# Shaping a minibinder against a Microcystis DUF4351 protein

The target is a DUF4351 domain-containing protein from the cyanobacterium Microcystis. The site spans two helices and the loop between them, one helix rich in charged side chains and the other lined with leucines.

Target sequence: MLGLGVSSQYSPIRKIVEEEQERAIDELTRLSPNAPLKSASLNLLYNLSRNLEALSKKTQEDREFIMRLAPLYQQDREQAIQEGVQQEALKLVIRLLQRRFGEIPQNLEETIRNLPVERLEDLGLALLDFNTLTDLDNWLHP

The binder has 70 residues and lays two helices of its own against this site.

Starting design: NDDEREREKREALRELRELLREIRELRRKALEYYENSGSEEARREAARVFRAASYLYRGTVLGMVEVLLQ

Computed backbone of the complex, before any changes:
Amino acid sequence: MLGLGVSSQYSPIRKIVEEEQERAIDELTRLSPNAPLKSASLNLLYNLSRNLEALSKKTQEDREFIMRLAPLYQQDREQAIQEGVQQEALKLVIRLLQRRFGEIPQNLEETIRNLPVERLEDLGLALLDFNTLTDLDNWLHP
Amino acid sequence: NDDEREREKREALRELRELLREIRELRRKALEYYENSGSEEARREAARVFRAASYLYRGTVLGMVEVLLQ
Repeated sequence: MLGLGVSSQYSPIRKIVEEEQERAIDELTRLSPNAPLKSASLNLLYNLSRNLEALSKKTQEDREFIMRLAPLYQQDREQAIQEGVQQEALKLVIRLLQRRFGEIPQNLEETIRNLPVERLEDLGLALLDFNTLTDLDNWLHP
Repeated sequence: NDDEREREKREALRELRELLREIRELRRKALEYYENSGSEEARREAARVFRAASYLYRGTVLGMVEVLLQ
């Protein structure tokens, strides 16, 4: 079972992926029945789940091969992917803040630009409840 | 053989990249609804879609890493 069950037993990445999917499900199930984009979102979630499941049905030999390659790829690929995710999160946070509050003071924008991905995504979730730029400042400097 | 393994890896990466494009599009549409909504309820619901798509994006990126590293 080592090769077939390795991702669930030896890789914390799969647990994090499942947690992100559960968070998405939680948001989508709280939508009203006719919410805009609800059907598209649920179809995307379903298609994503099916594609990940299909990809995970690789043969035992293929999984063992990928596991032997893991040290060679892990740091470079993970870092490149995290950098792309950070850029995307930053663009979306800045766009939402500008839409809601107009120009963002340069000092706050620079602070936001230097946040790690995890905090940028948390900010993206929180900012939709902000009422003033003071709320943003307080969130950034608790 | 090695050629088949390489092809399967490329196909897996291509499928995950297509999913990332679809998630980006969902986020973009959610933001458009948020910006154009006339009510707080509609904005709140657009925000839920936006957050869900953001979770899916992050999970898919990490899933790509898991597939490539397993």

Every structure here, and every verdict on whether an edit helps, hurts or preserves binding, is computed rather than measured.

## Trial 1: E22Q/Q70M

The binder's Glu22, in its first helix, rests against target Leu44, while its terminal Gln70 grazes target Phe65. As far as predicted binding goes, E22Q/Q70M is beneficial, and it becomes the best design so far.

Gln22 keeps the Leu44 contact, and Met70 settles against target Leu55 and Ile66. The new hydrophobic packing could be responsible, as could removing a charge beside a leucine.

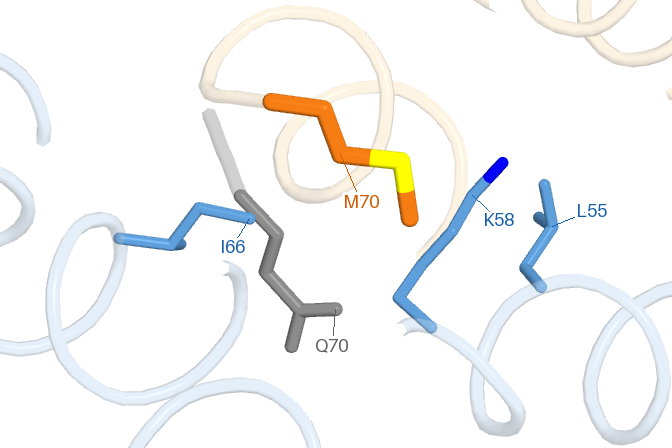
Q70M near target Leu55, Lys58 and Ile66 (blue), with the old side chain gray, the new one orange and the old binder overlaid on the new pose. Dashes in these pictures mark polar contacts in a single prediction; only those that persist from model to model count as bonds in the text.

## Trial 2: Y33F

Binder Tyr33 leans on Pro36 in the target's loop. Next to the best design so far, the Y33F variant is predicted to bind equally well, and it is not kept.

Phe33 touches Pro36 and Leu37, as tyrosine does in the starting design, so the hydroxyl appears dispensable.

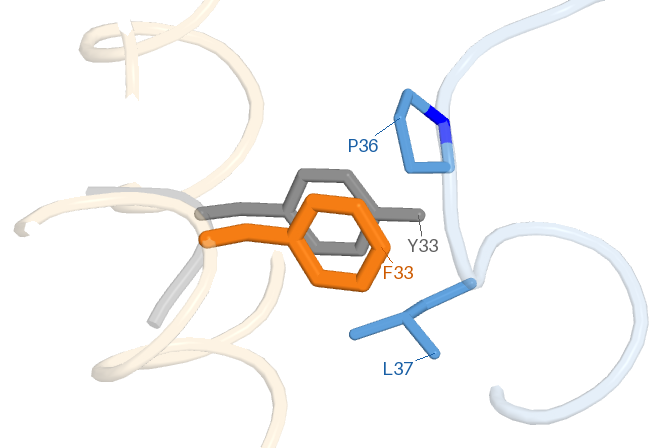
Y33F beside target Pro36 and Leu37.

## Trial 3: E35R/V65L

Outside the main site, binder Glu35 touches target Arg99, and binder Val65 touches target Ile81. Modelled binding after E35R/V65L remains comparable, so neither edit carries forward.

Arg35 reaches target Leu128 but puts a positive charge near Arg99. Leu65 adds target Ile13 and Arg77, and binder Tyr34 gains a hydrogen bond to target Asp129. Repulsion may cancel the gains, or these outlying contacts may matter little.

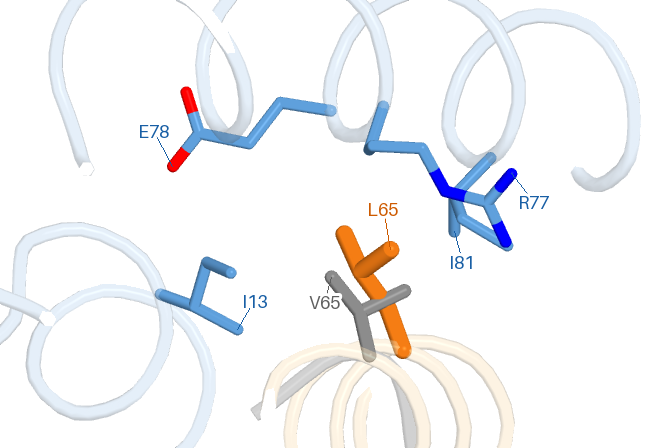
V65L with target Ile13, Arg77, Glu78 and Ile81.

## Trial 4: L19I/Y55Q

Binder Leu19 sits against target Asn47, Leu48 and Asn51. Tyr55, in the binder's second helix, lies along target Glu20, Arg23, Ala24 and Glu27. All told, the variant is predicted to bind far more weakly, and it is discarded.

No reliable bound structure emerges. Glutamine lacks tyrosine's broad ring, and beta-branched isoleucine suits a helix less well than leucine, so either edit could be at fault.

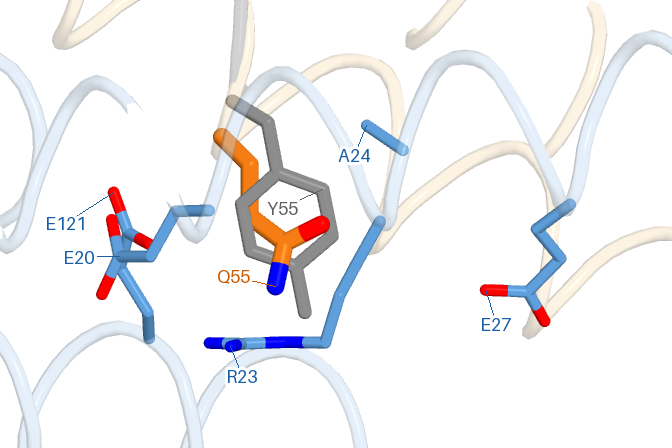
Y55Q with target Glu20, Arg23, Ala24, Glu27 and Glu121.

## Trial 5: E35Y/Y55K

This trial revisits binder Glu35, next to target Arg99, and binder Tyr55, on the target's charged helix. The resulting binder is expected to bind far more weakly than the best design so far, and it is dropped.

Its position on the target is uncertain. Lysine might seem a match for the nearby glutamates, but both variants lacking Tyr55 fare badly. The ring probably matters for covering Ala24 and its neighbors' carbon chains, though neither trial isolates it.

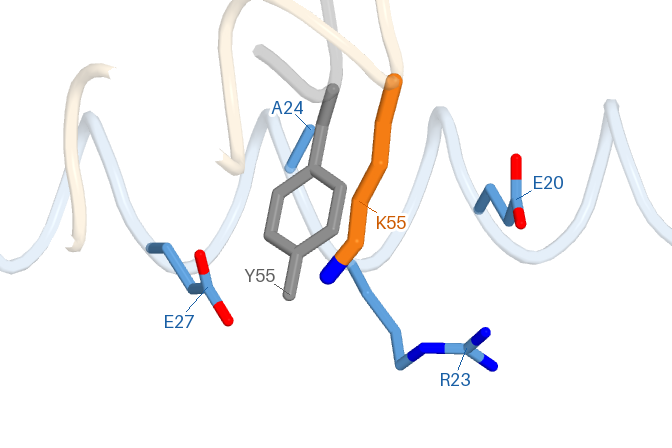
Y55K with target Glu20, Arg23, Ala24 and Glu27.

## Trial 6: I23F/Y57I

Binder Ile23 only brushes target Leu44, and binder Tyr57 hardly reaches target Glu88. The model says I23F/Y57I strengthens the interface, and both edits are kept.

Phe23 presses against target Leu44 and Leu48, while Ile57 has no consistent partner on the target. The binder shifts, bringing its Leu56 onto target Gln21 and easing its Tyr55 off target Glu27 and its Arg58 away from target Arg23. Better filling of the leucine surface is a plausible cause, though Y57I may contribute.

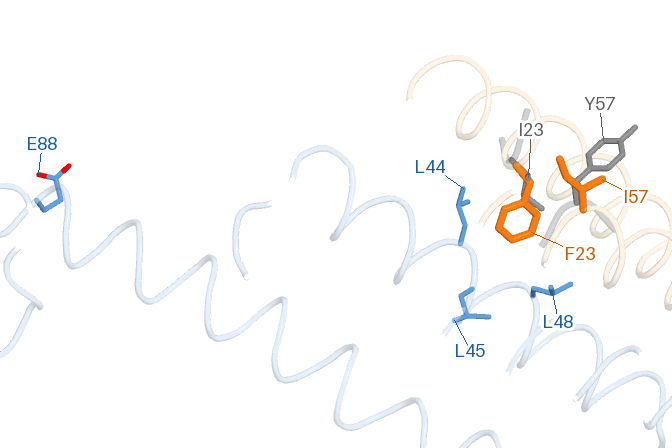
I23F/Y57I with target Leu44, Leu45, Leu48 and Glu88.

## Trial 7: F23Y/L26M

Binder Phe23 covers target Leu44 and Leu48, and one turn along, Leu26 nestles among target Leu37, Ser41 and Leu44. For predicted binding, F23Y/L26M is severely detrimental, and it is rejected.

The binder cannot be placed with confidence. Tyrosine may bury a hydroxyl among leucines that offer it no partner, or flexible methionine may fit less snugly than leucine.

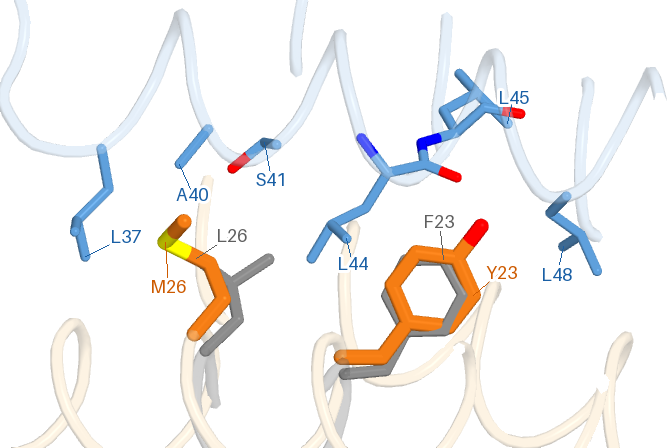
F23Y/L26M overlaid on the earlier pose, with target Leu37, Ala40, Ser41, Leu44, Leu45 and Leu48.

## Trial 8: R48H

Binder Arg48 forms a salt bridge with target Glu27 and lies against target Leu31 and the like-charged Arg30. Compared with the best design so far, R48H binds about equally well in the model and is not adopted.

His48 keeps the packing and hydrogen-bonds to Glu27. Losing the salt bridge may be offset by less repulsion from Arg30.

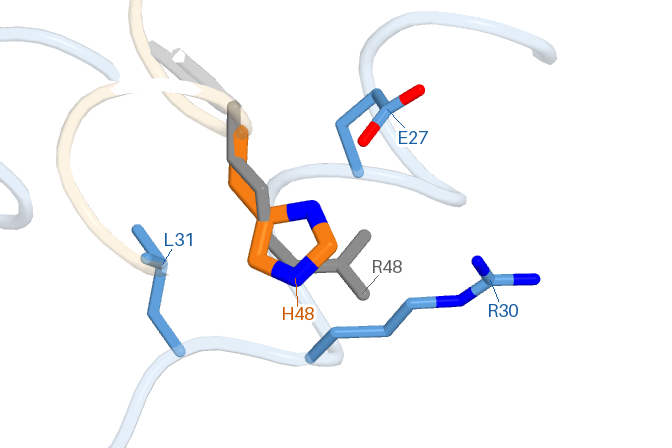
R48H with target Glu27, Arg30 and Leu31.

## Trial 9: A30Q

Ala30, in the binder's first helix, makes glancing contact with target Leu37. Predicted binding after A30Q deteriorates sharply, so alanine stays.

There is no trustworthy pose to inspect, but this edit alone accounts for the loss. The likeliest explanation is too little room for a longer, polar side chain beside the target's loop.

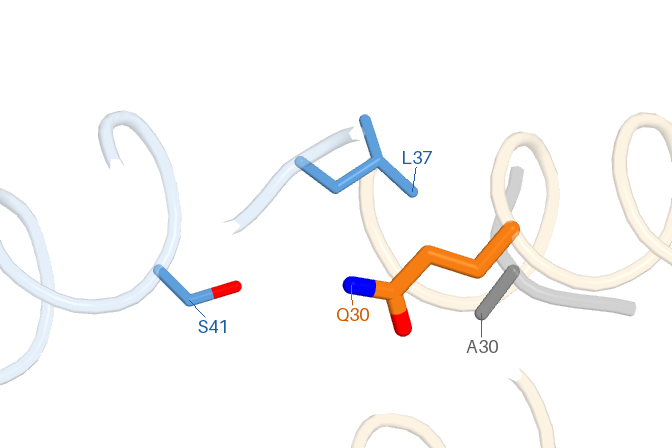
A30Q overlaid on the earlier pose, with target Leu37 and Ser41.

## Trial 10: G59L/L62N

In the binder's second helix, Gly59 skims target Val17 and Glu20, and Leu62 rests on target Ile16. Overall, G59L/L62N is computed to bind much more weakly, and it is set aside.

Leu59 contacts target Val17, Gln21, Leu48 and Leu52, Asn62 meets Val17, and binder Leu56 trades target Gln21 for Leu48. These added contacts do not explain the loss. Leucine may crowd a tight gap, or asparagine may give up useful hydrophobic packing.

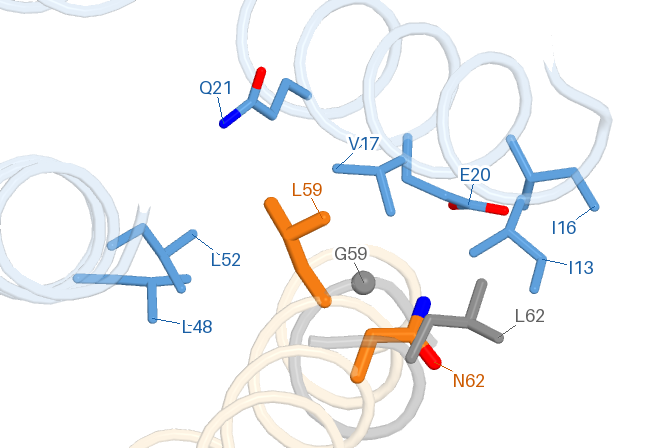
G59L/L62N with target Ile13, Ile16, Val17, Glu20, Gln21, Leu48 and Leu52.

## Trial 11: L26Y/E45I

Binder Leu26 fits against target Leu37, Ser41 and Leu44. Binder Glu45 touches target Leu31 and hydrogen-bonds to the side chain and backbone of target Ser32. With L26Y/E45I, predicted binding falls far below that of the best design so far, which stays in place.

No convincing complex is found. Tyrosine may be too bulky for its niche, and isoleucine's side chain cannot hydrogen-bond to Ser32.

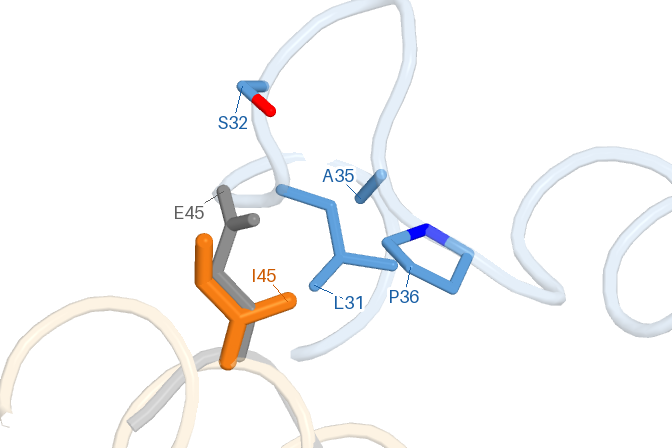
E45I overlaid on the earlier pose, with target Leu31, Ser32, Ala35 and Pro36.

## Trial 12: L26S

Here binder Leu26, the partner of target Leu37, Ser41 and Leu44, changes alone. The model indicates that L26S weakens the interface, so leucine is retained.

Ser26 scarcely reaches Leu37 and Ser41 and loses Leu44. The binder shifts, picking up contacts with target Arg99 and Leu125. A small polar residue apparently leaves this mostly hydrophobic niche underfilled.

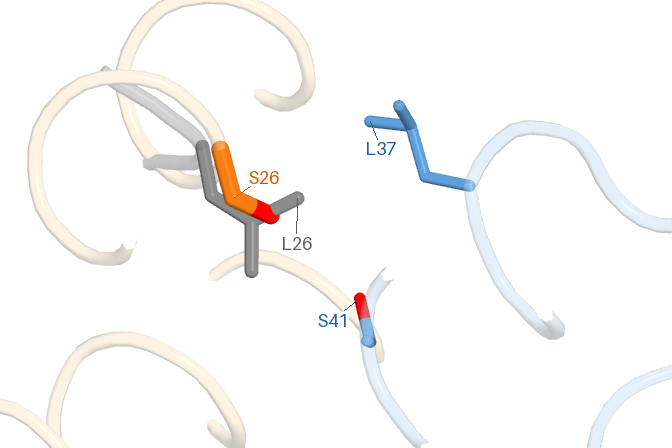
L26S near target Leu37 and Ser41, with the old binder overlaid on the new pose.

## Trial 13: E15L/E45Y

Binder Glu15 lightly touches target Asn51, while binder Glu45 holds the target's loop at Leu31 and Ser32. In terms of expected binding, E15L/E45Y is strongly detrimental, and it goes no further.

The bound arrangement is unresolved. Both variants that replace Glu45 do poorly, suggesting that its hydrogen bonds matter, although each carries a second edit.

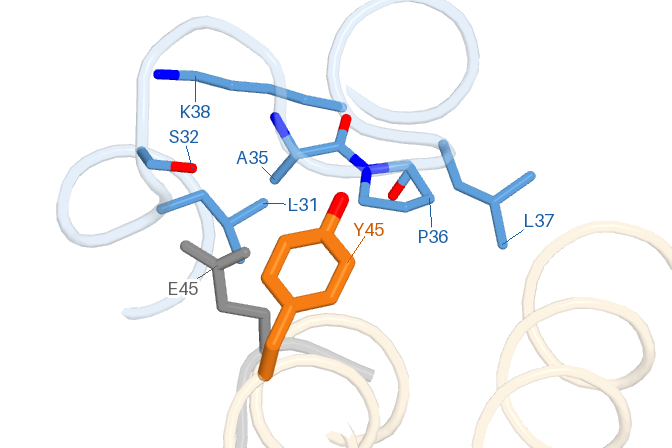
E45Y overlaid on the earlier pose, with target Leu31, Ser32, Ala35, Pro36, Leu37 and Lys38.

## Trial 14: G63A

Binder Gly63 lies just within reach of target Val17 and Leu52. Next to the best design so far, the G63A variant is predicted to bind better, and it takes over.

Ala63 touches the same residues just as lightly, and binder Arg58 moves back near the like-charged target Arg23, so contacts do not explain the gain. Alanine favors helices more than glycine does and may steady the second helix.

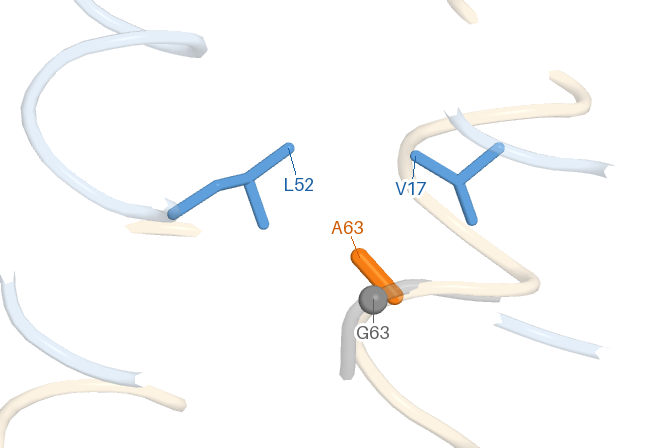
G63A with target Val17 and Leu52.

## Trial 15: Y33M/R48K

Binder Tyr33 covers target Pro36 and Leu37, and binder Arg48 pairs with target Glu27 beside Arg30 and Leu31. Computed binding after Y33M/R48K stays about the same, and neither edit is kept.

Met33 preserves the loop contacts. Lys48 keeps its packing but swaps the salt bridge for a hydrogen bond to the backbone of Arg30. Both positions again look tolerant.

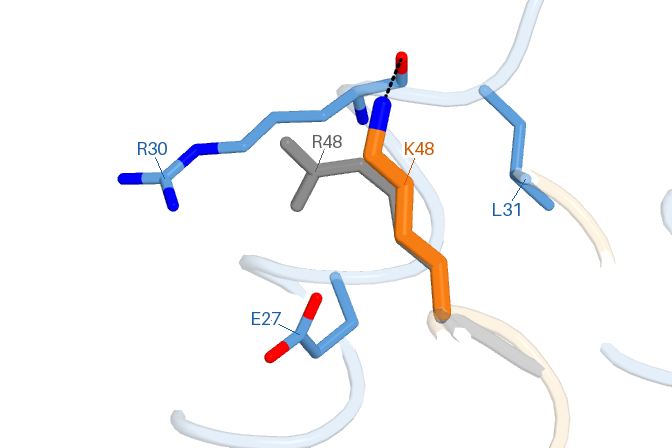
R48K near target Glu27, Arg30 and Leu31, with the old binder overlaid on the new pose.

## Trial 16: E15R/L16F

Binder Glu15 grazes target Asn51, and its neighbor Leu16 makes only faint contact with target Leu48 and Leu55. All told, E15R/L16F is predicted to bind more strongly, and both edits are kept.

Arg15 lies against Asn51 and hydrogen-bonds to it, while Phe16 spreads across target Leu48, Asn51, Leu52 and Leu55. Both larger side chains seem to close gaps, and the credit cannot be divided.

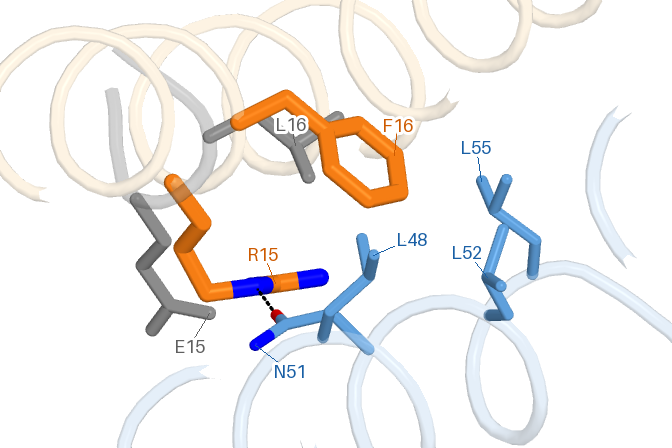
E15R/L16F with target Leu48, Asn51, Leu52 and Leu55.

## What this target wants from a binder

The best design overall comes from trial 16 and carries E15R/L16F/E22Q/I23F/Y57I/G63A/Q70M. It is predicted to bind far better than the start, with a confidently modelled interface.

Final design: NDDEREREKREALRRFRELLRQFRELRRKALEYYENSGSEEARREAARVFRAASYLIRGTVLAMVEVLLM

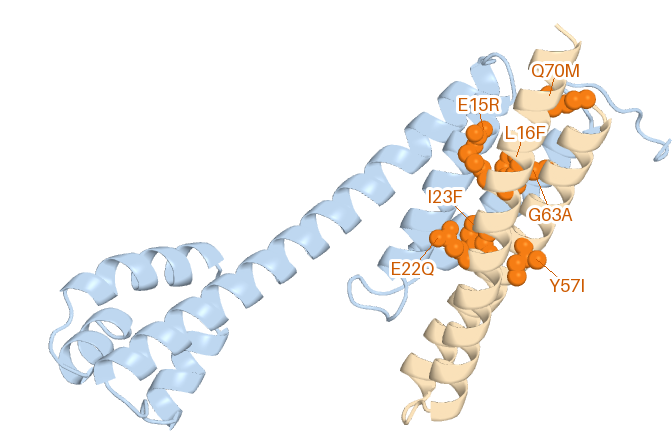
The final complex, with the target pale blue, the binder pale orange and side chains that differ from the start as orange spheres.

The predictions favor generous hydrophobic cover for the target's Leu44, Leu48, Leu52 and Leu55. The binder supplies it with Phe16, Leu19, Phe23 and Met70, while its Arg15 hydrogen-bonds to target Asn51. Near the target's loop, they favor leucine at binder position 26, a small residue at 30 and probably glutamate at 45 to engage target Ser32.

Along the target's charged helix, the favored design keeps an aromatic ring at position 55, flanked by Arg51 and Arg58, which form salt bridges with target Glu27 and Glu20. Alanine is preferred to glycine at binder position 63. Position 33 also accepts phenylalanine or methionine, and 48 accepts histidine or lysine.

The clearest things to avoid in the binder are glutamine at 30 and serine at 26. Paired edits also caution, less directly, against replacing Tyr55 or Glu45, adding a hydroxyl at 23, or combining bulk at 59 with a polar residue at 62. Light contact does not always mean spare room: larger side chains accompany predicted gains at 16 and 23, but heavy losses at 30 and 59.